A phenylalanine just short of the C terminus marks one end of a largely hydrophobic helical face on the target, an HK97 gp10 family phage protein from Limosilactobacillus. Beside that face runs a glutamate-bearing stretch from near the N terminus. A 77-residue minibinder was varied against this site, with every mutation made on the best design so far, called the template. All structures and binding effects described here were computed, not measured.

Target sequence: MSKNFVKLEGITELSNGLKDRTHMSDVKAIVKQNGAELQSKAQDNMDQAYTKGYSTGATKRSTSVRIADRGLTAIVGPHTKYFSYLEYGTRFMDAKPTLGPALTYQALRFVDQLNRLFM

Starting binder: DPPLVGDPEAGYNYFPPGYAGLRAFILQAHVRIFRRIVKKIPKNSKRGRRARKGLRKLERRARRARRAARRARRRAQ

This is the structural model for those sequences.
Amino acid sequence: MSKNFVKLEGITELSNGLKDRTHMSDVKAIVKQNGAELQSKAQDNMDQAYTKGYSTGATKRSTSVRIADRGLTAIVGPHTKYFSYLEYGTRFMDAKPTLGPALTYQALRFVDQLNRLFM
Amino acid sequence: DPPLVGDPEAGYNYFPPGYAGLRAFILQAHVRIFRRIVKKIPKNSKRGRRARKGLRKLERRARRARRAARRARRRAQ
């Protein structure tokens, strides 16, 4: 299976184990909001990193958010065939990381918001 | 070949070492949160047993993610 995506995940076991219905809508909202922010941040990074000649906007436009696991996981990534070459580089092209840096930032916000919710 | 849309559960094996590390970080952080919550629930209750079962599942996932991150770092060296 193709793995061109990052995930905001790890809540499913918590939700199933606790059965805390009063927090379910808040958790799903946090997942949805953080997924959208991650998508937006990745797309902003693409605007900054991708240069003329190979930047047609296709990778940016293909970047999607998919909500999975009954609202408890956000899956974010582009759908172009060549994204991995842009992100990781090739023998002939330097890496232009976009999604990775976005995840680094957004993972911290995601964990912090969940931590505050369950305090 | 560039990755295409895939299984939500399978993404970590394709990512470079940094992404594998970030996934492990996220899961480990959730383990810490879950442990804190579970400590407040009686062990010998139905709710407590269910919560601890969920926590064990998450702990196993986090351990696998940490092993995957170590493997990815070795491949990059």

At the start, the binder's second helix laid Leu22, Phe25, Ile26, Ala29, Ile33 and Ile37 along the target's face from Leu103 to Phe118. Its third helix ran past the target's Glu13 and Gly17.

## Trial 1: Ala51→Met + Leu58→Trp

Both positions lay in the binder's third helix, where Ala51 grazed the target's Gly17 and Leu18, and Leu58 rested on Glu13. The double variant showed a predicted gain in affinity and became the template. In a shifted pose, Met51 settled against Gly17, while Trp58 covered Glu9, Gly10 and Ile11 and hydrogen-bonded to Glu13. Glycine leaves exposed backbone that a longer side chain can cover, but neither mutation could be credited separately.

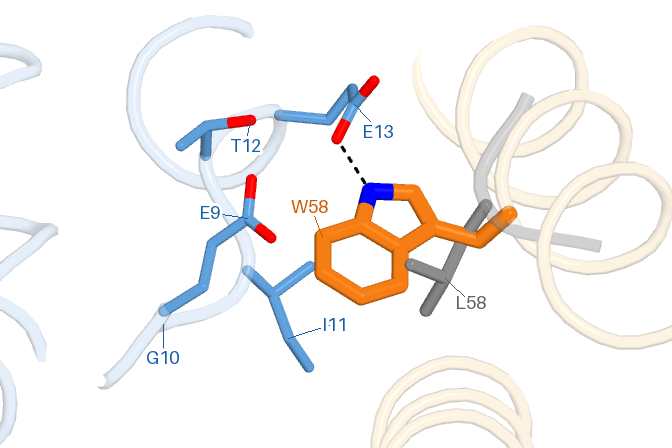
Leu58→Trp beside target residues Glu9 to Glu13, with the old side chain gray, the new one orange and the target's residues blue. Here and below, any dashes link polar atoms that lie close in one sampled model; only those that persist from model to model count as bonds in the text.

## Trial 2: Arg36→Ile

Arg36, in the second helix, hydrogen-bonded to the target's Asn115 side chain and the backbone of Asn115 and Phe118, and leaned on Met119. The isoleucine variant was predicted to come out behind the template. The pose moved, and Ile36 only brushed Phe118. A helix end exposes backbone carbonyls, which a hydrocarbon side chain cannot satisfy, and this probably explained the loss.

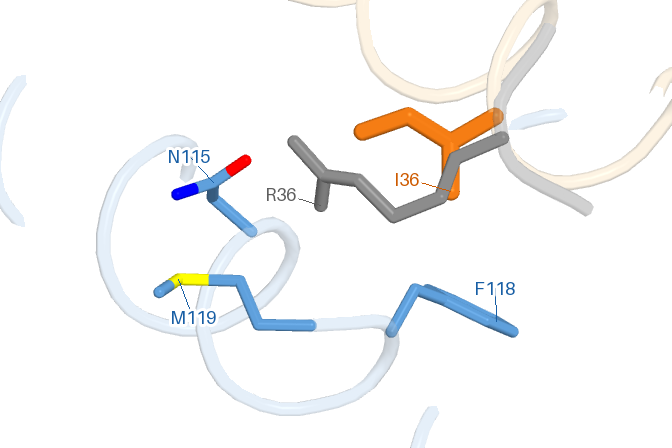
Arg36→Ile with the target's Asn115, Phe118 and Met119.

## Trial 3: Asn13→Val

The binder's Asn13, in a loop, made glancing contact with the target's Lys7. Taken alone, valine was expected to bind less tightly than the template. It sat more fully against Lys7, so the contacts did not explain the decline.

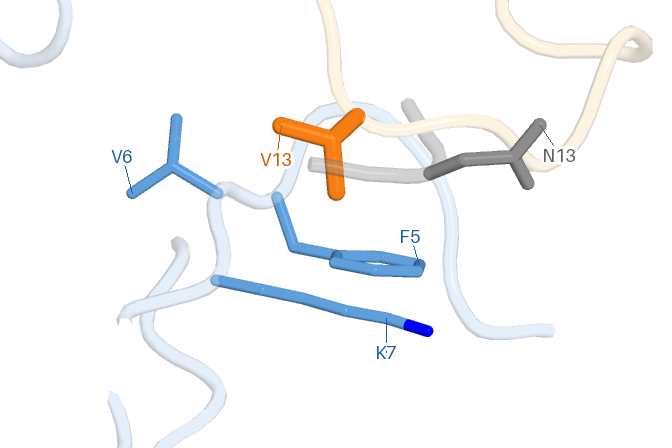
Asn13→Val near the target's Phe5, Val6 and Lys7.

## Trial 4: Arg36→His

The binder's Arg36, hydrogen-bonded to the target's Asn115 and Phe118, was replaced again. In silico, affinity was on par with the template, which was retained. His36 kept a bond to the Phe118 backbone and the contact with Met119. Set beside isoleucine, this suggested that a hydrogen-bond donor mattered more here than arginine itself.

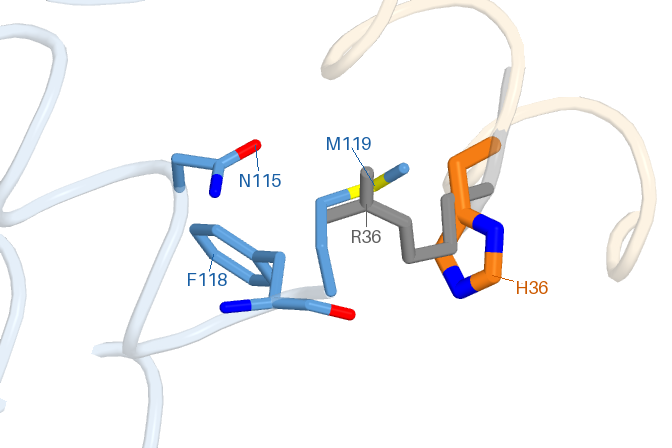
Arg36→His with the target's Asn115, Phe118 and Met119.

## Trial 5: Lys40→Arg

Lys40, farther along the second helix, had no lasting contact with the target. Swapping in arginine did not appreciably alter predicted binding. Arg40 skimmed the target's Phe118 and Met119, apparently too lightly to matter.

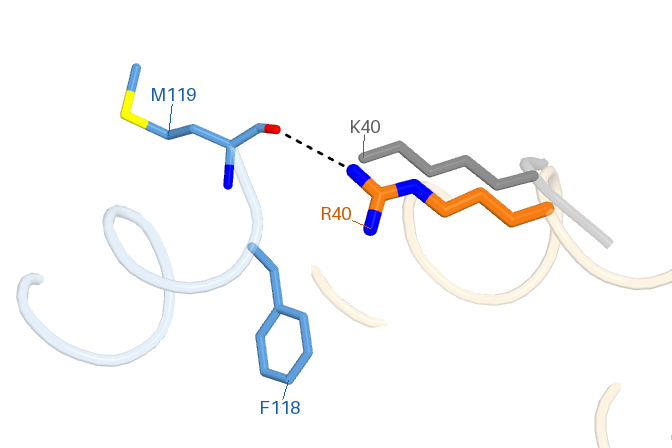
Lys40→Arg near the target's Phe118 and Met119.

## Trial 6: His30→Glu

His30, midway along the second helix, hydrogen-bonded to the backbone of the target's Glu9 and lay against Ile11. Glutamate was a gain for modelled binding and entered the template. Glu30 gave up that bond and nestled against Gly10, Ile11 and Leu114. The pose shifted, bringing the binder's Tyr19 and Leu22 onto the target's Leu103. Glutamate's flexible stem may have fitted between the two target segments better than a ring, though the contacts revealed no role for its charge.

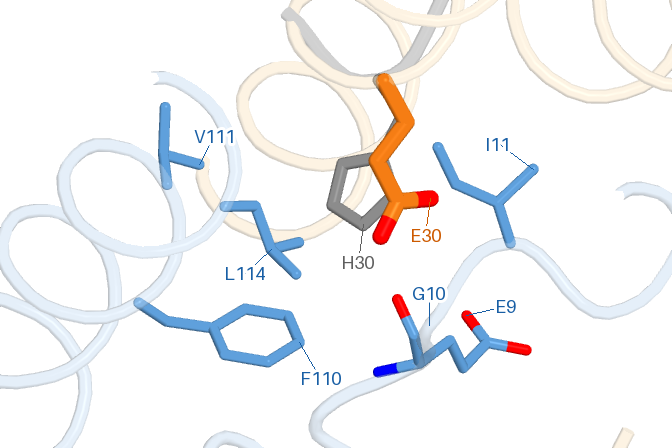
His30→Glu among the target's Glu9, Gly10, Ile11 and Leu114.

## Trial 7: Pro2→Ile

Pro2, in the binder's N-terminal loop, touched the target's Phe5. The isoleucine variant showed no clear change in computed affinity and was not kept. Ile2 found no steady partner, suggesting that the proline contact contributed little.

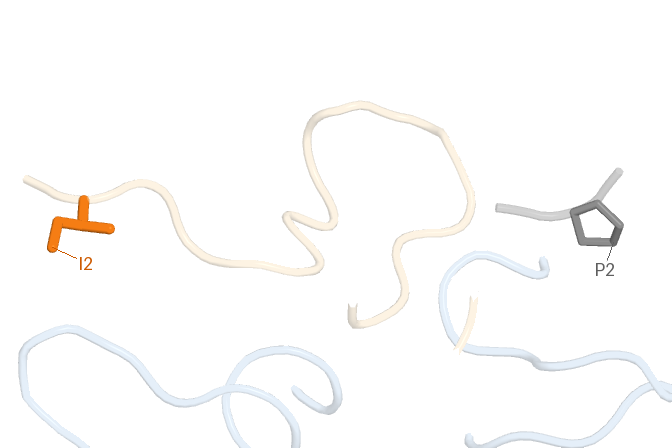
Pro2→Ile, with the old binder laid onto the new pose and no target residue close enough to draw.

## Trial 8: Glu30→Ser

The binder's Glu30 lay against the target's Gly10, Ile11 and Leu114. Serine was predicted to finish far behind the template. Ser30 reached only Ile11, and the binder's Ile26 lost touch with the target's Val111. Serine was probably too short to span the space that glutamate had filled.

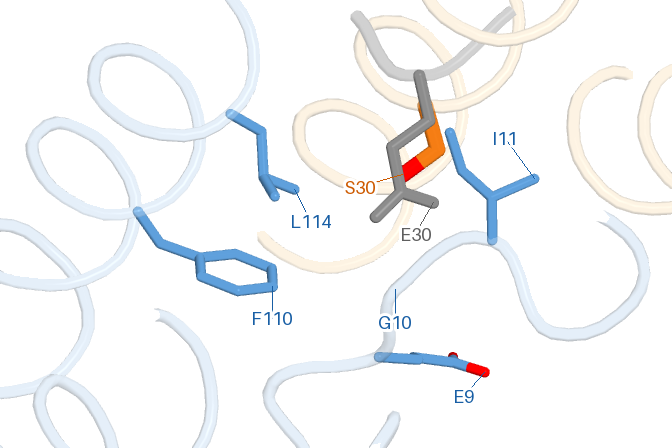
Glu30→Ser among the target's Gly10, Ile11 and Leu114.

## Trial 9: Tyr12→Trp

Tyr12, in the first helix, rested on the target's Lys3. The tryptophan variant was expected to bind about as tightly as the template and was set aside. Trp12 met the target's Tyr88 instead, seemingly trading one peripheral contact for another of similar worth.

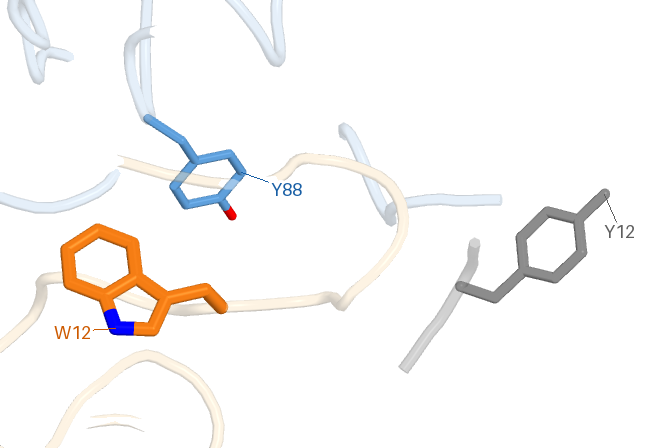
Tyr12→Trp near the target's Tyr88, with the old binder laid onto the new pose.

## Trial 10: Glu30→Arg

This mutation reversed the charge of the binder's Glu30, which adjoined the target's Gly10, Ile11 and Leu114. Computed affinity declined sharply. Arg30 left those partners for Glu9, forming a salt bridge and a backbone hydrogen bond, and the binder's Tyr19 and Leu22 lost Val6 and Leu103, respectively, as the pose moved. Histidine, serine and arginine all lacked glutamate's contact with Gly10 and Leu114, so that fit likely outweighed bonding to Glu9.

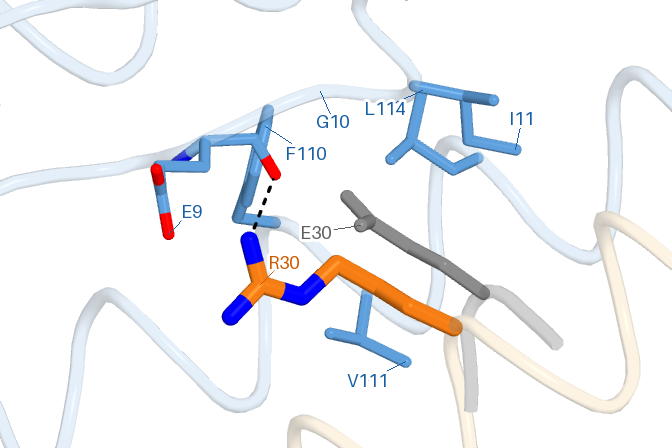
Glu30→Arg among the target's Glu9, Gly10, Ile11 and Leu114.

## Trial 11: Arg23→Leu

Arg23, early in the second helix, formed a salt bridge with the target's Glu9. Leucine left predicted binding essentially unaltered, and the template stood. The pose shifted and Leu23 had no stable contact. The bridge appeared dispensable, as ion pairs competing with water often are.

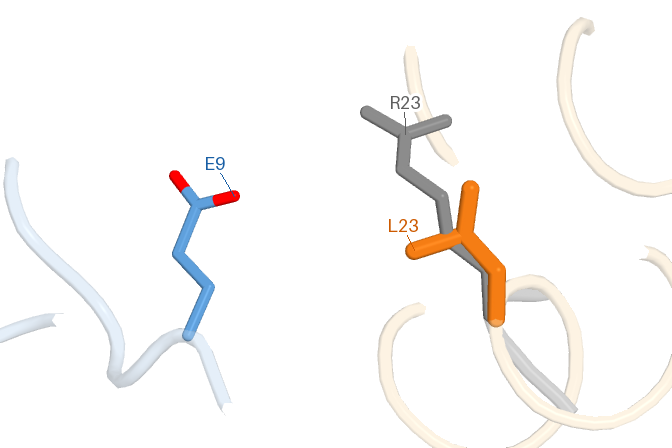
Arg23→Leu near the target's Glu9.

## Trial 12: Lys57→Tyr

Lys57, in the third helix, lay along the target's Glu13 and paired with its charge. Tyrosine was binding-neutral in the model and was not adopted. Tyr57 still leaned on Glu13, so covering that side chain may have served as well as the salt bridge.

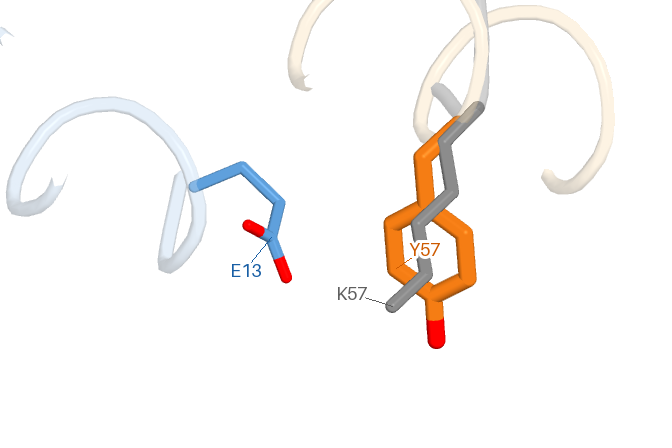
Lys57→Tyr beside the target's Glu13.

## Trial 13: Pro2→Ser

The binder's Pro2, in contact with the target's Phe5, was this time exchanged for a small polar residue. The variant showed no real change in predicted affinity, leaving the template in place. Like isoleucine, serine made no lasting contact, again implying that this position added little.

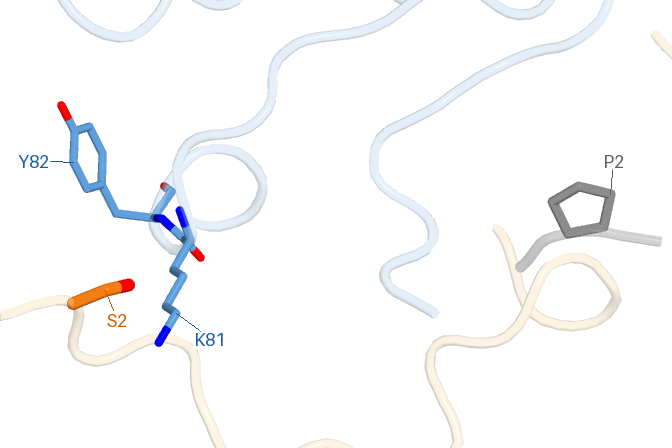
Pro2→Ser near the target's Lys81 and Tyr82, with the old binder laid onto the new pose.

## Trial 14: Glu9→Leu + Arg47→Lys

The binder's own Glu9, in the first helix, had no steady partner. Arg47, in the third, hydrogen-bonded to the backbone of the target's Gly17 and touched Lys19. The pair was predicted to come out level with the template and was dropped. In a shifted pose, Leu9 reached the target's Tyr88, while Lys47 only grazed Gly17 and Lys19. Either both effects were small or they cancelled.

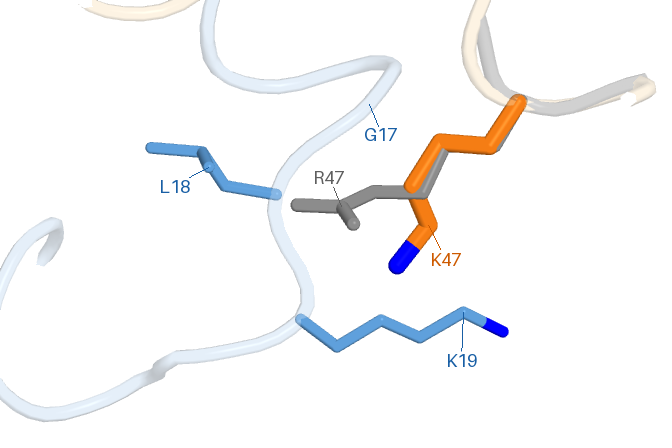
Arg47→Lys near the target's Gly17, Leu18 and Lys19.

## Trial 15: Arg23→Asn + Ile33→Leu

In the second helix, Arg23 paired with the target's Glu9, and Ile33 sat among Ile11, Leu114, Asn115 and Phe118. This variant was expected to bind far less tightly than the template. Asn23 had no steady contact, Leu33 lost Asn115, and the pose shifted, parting the binder's Ile26 from the target's Val111. Since position 23 had tolerated leucine, the altered branching at 33 was the likelier cause, although it was not isolated.

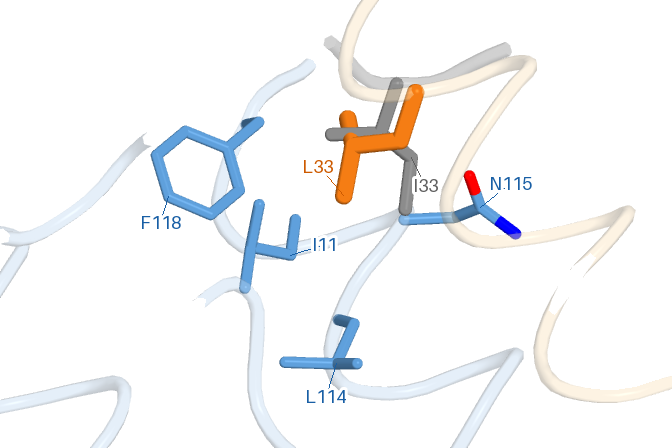
Ile33→Leu among the target's Ile11, Leu114, Asn115 and Phe118.

## Trial 16: Phe34→Tyr

Phe34, in the second helix, pressed against the target's Ile11, Glu13 and Leu14. In silico, the tyrosine variant's affinity fell below the template's. Tyr34 kept the same partners in a shifted pose, so the contacts offered no explanation. A hydroxyl may have been costly in these largely nonpolar surroundings.

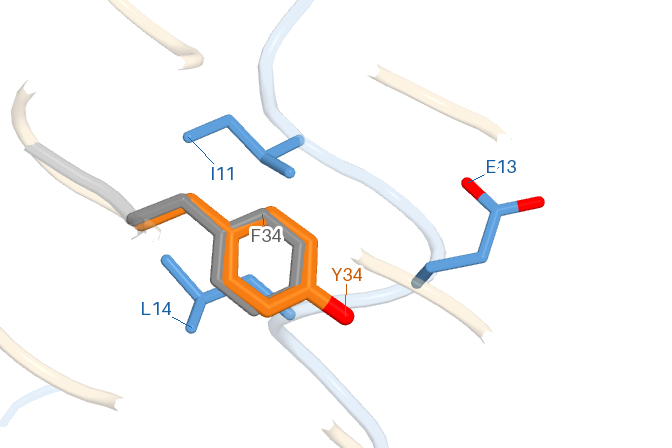
Phe34→Tyr against the target's Ile11, Glu13 and Leu14.

## Trial 17: Arg23→Lys + Ile33→Met

The binder's Arg23 bridged to the target's Glu9, while Ile33 contacted Ile11, Leu114, Asn115 and Phe118. Together, the replacements severely impaired predicted binding. Lys23 did not sustain the bridge, Met33 lost Phe118, and the binder's Phe25 and Ile26 slipped off the target's Val111. As in trial 15, isoleucine's compact, β-branched shape may have been needed to seat the helix, but the accompanying mutation left this uncertain.

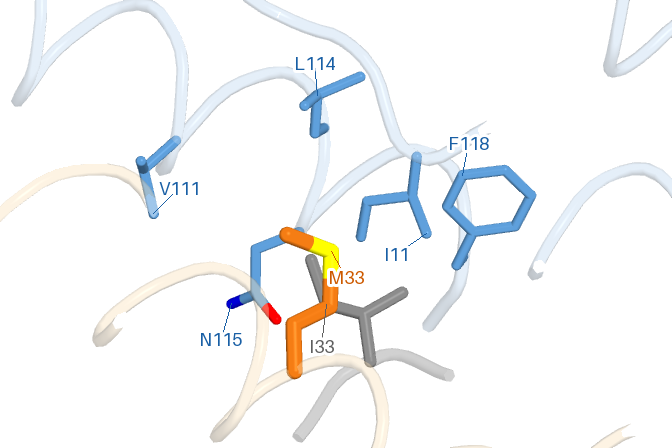
Ile33→Met among the target's Ile11, Val111, Leu114, Asn115 and Phe118.

## Trial 18: Arg47→Lys

The binder's Arg47, bonded to the target's Gly17 backbone and touching Lys19, was now mutated alone. The change was neutral for computed binding and was not carried forward. Lys47 merely brushed Gly17 and Leu18 in a shifted pose. The hydrogen bond thus seemed expendable, and by inference Glu9→Leu had done little in trial 14.

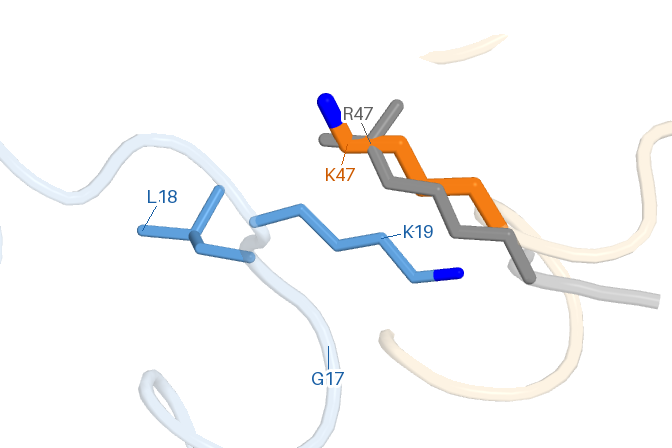
Arg47→Lys near the target's Gly17, Leu18 and Lys19.

## Trial 19: Trp58→Leu

The binder's Trp58 now lay across the target's Ile11, Thr12 and Glu13. Restoring the original leucine gave a predicted gain in affinity, and this variant became the template. Leu58 touched only Glu13, but the pose adjusted so that the binder's Arg61 hydrogen-bonded to the target's Thr12 and Arg23 lay against Glu9. The smaller side chain may have let its neighbours settle. Tryptophan was therefore disfavored once Glu30 was present, which hinted, without proving, that Met51 had driven the gain in trial 1.

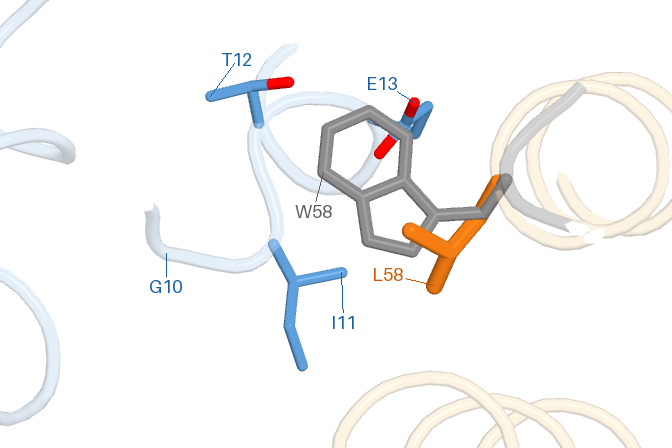
Trp58→Leu beside the target's Gly10, Ile11, Thr12 and Glu13.

## The resulting design

The best design overall differed from the start only by His30→Glu + Ala51→Met. It was predicted to bind far better than the starting binder, and its interface was modelled with confidence.

Final binder: DPPLVGDPEAGYNYFPPGYAGLRAFILQAEVRIFRRIVKKIPKNSKRGRRMRKGLRKLERRARRARRAARRARRRAQ

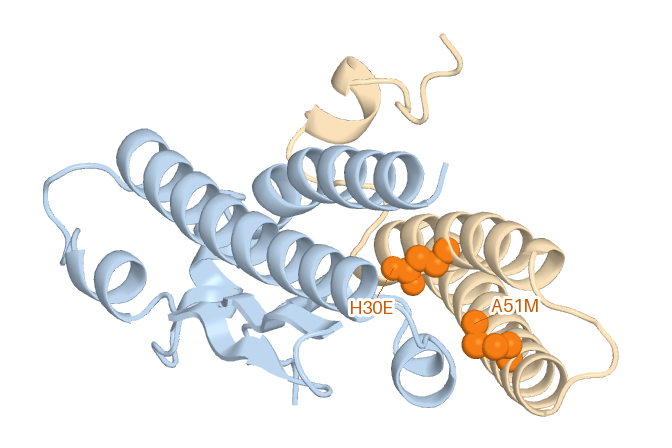
The whole final complex, with the target pale blue, the binder pale orange and the side chains that differ from the start as orange spheres.

## What the target asks of a binder

The predictions favored a helix that laid hydrophobic side chains at binder positions 22, 25, 26, 29, 33 and 37 along the target's face from Leu103 to Phe118. Near its middle, they favored glutamate at 30, reaching the target's Gly10, Ile11 and Leu114, and phenylalanine at 34 against Ile11 and Leu14. Isoleucine at 33, beside Leu114 and Phe118, also appeared important, though it was changed only in pairs. Binder position 36 suited a hydrogen-bond donor, arginine or histidine, for the target's C-terminal backbone. In the third helix, the best design placed methionine at 51 over the target's Gly17 and leucine at 58 on Glu13.

The predictions argued against serine, arginine or histidine at binder position 30, tyrosine at 34, isoleucine at 36, valine at 13, tryptophan at 58 alongside Glu30, and probably leucine or methionine at 33. Binder positions 2, 9, 12, 23, 40, 47 and 57 tolerated at least one substitution without benefit. Overall, they favored a close fit at the centre of the interface over added bulk or salt bridges at its rim.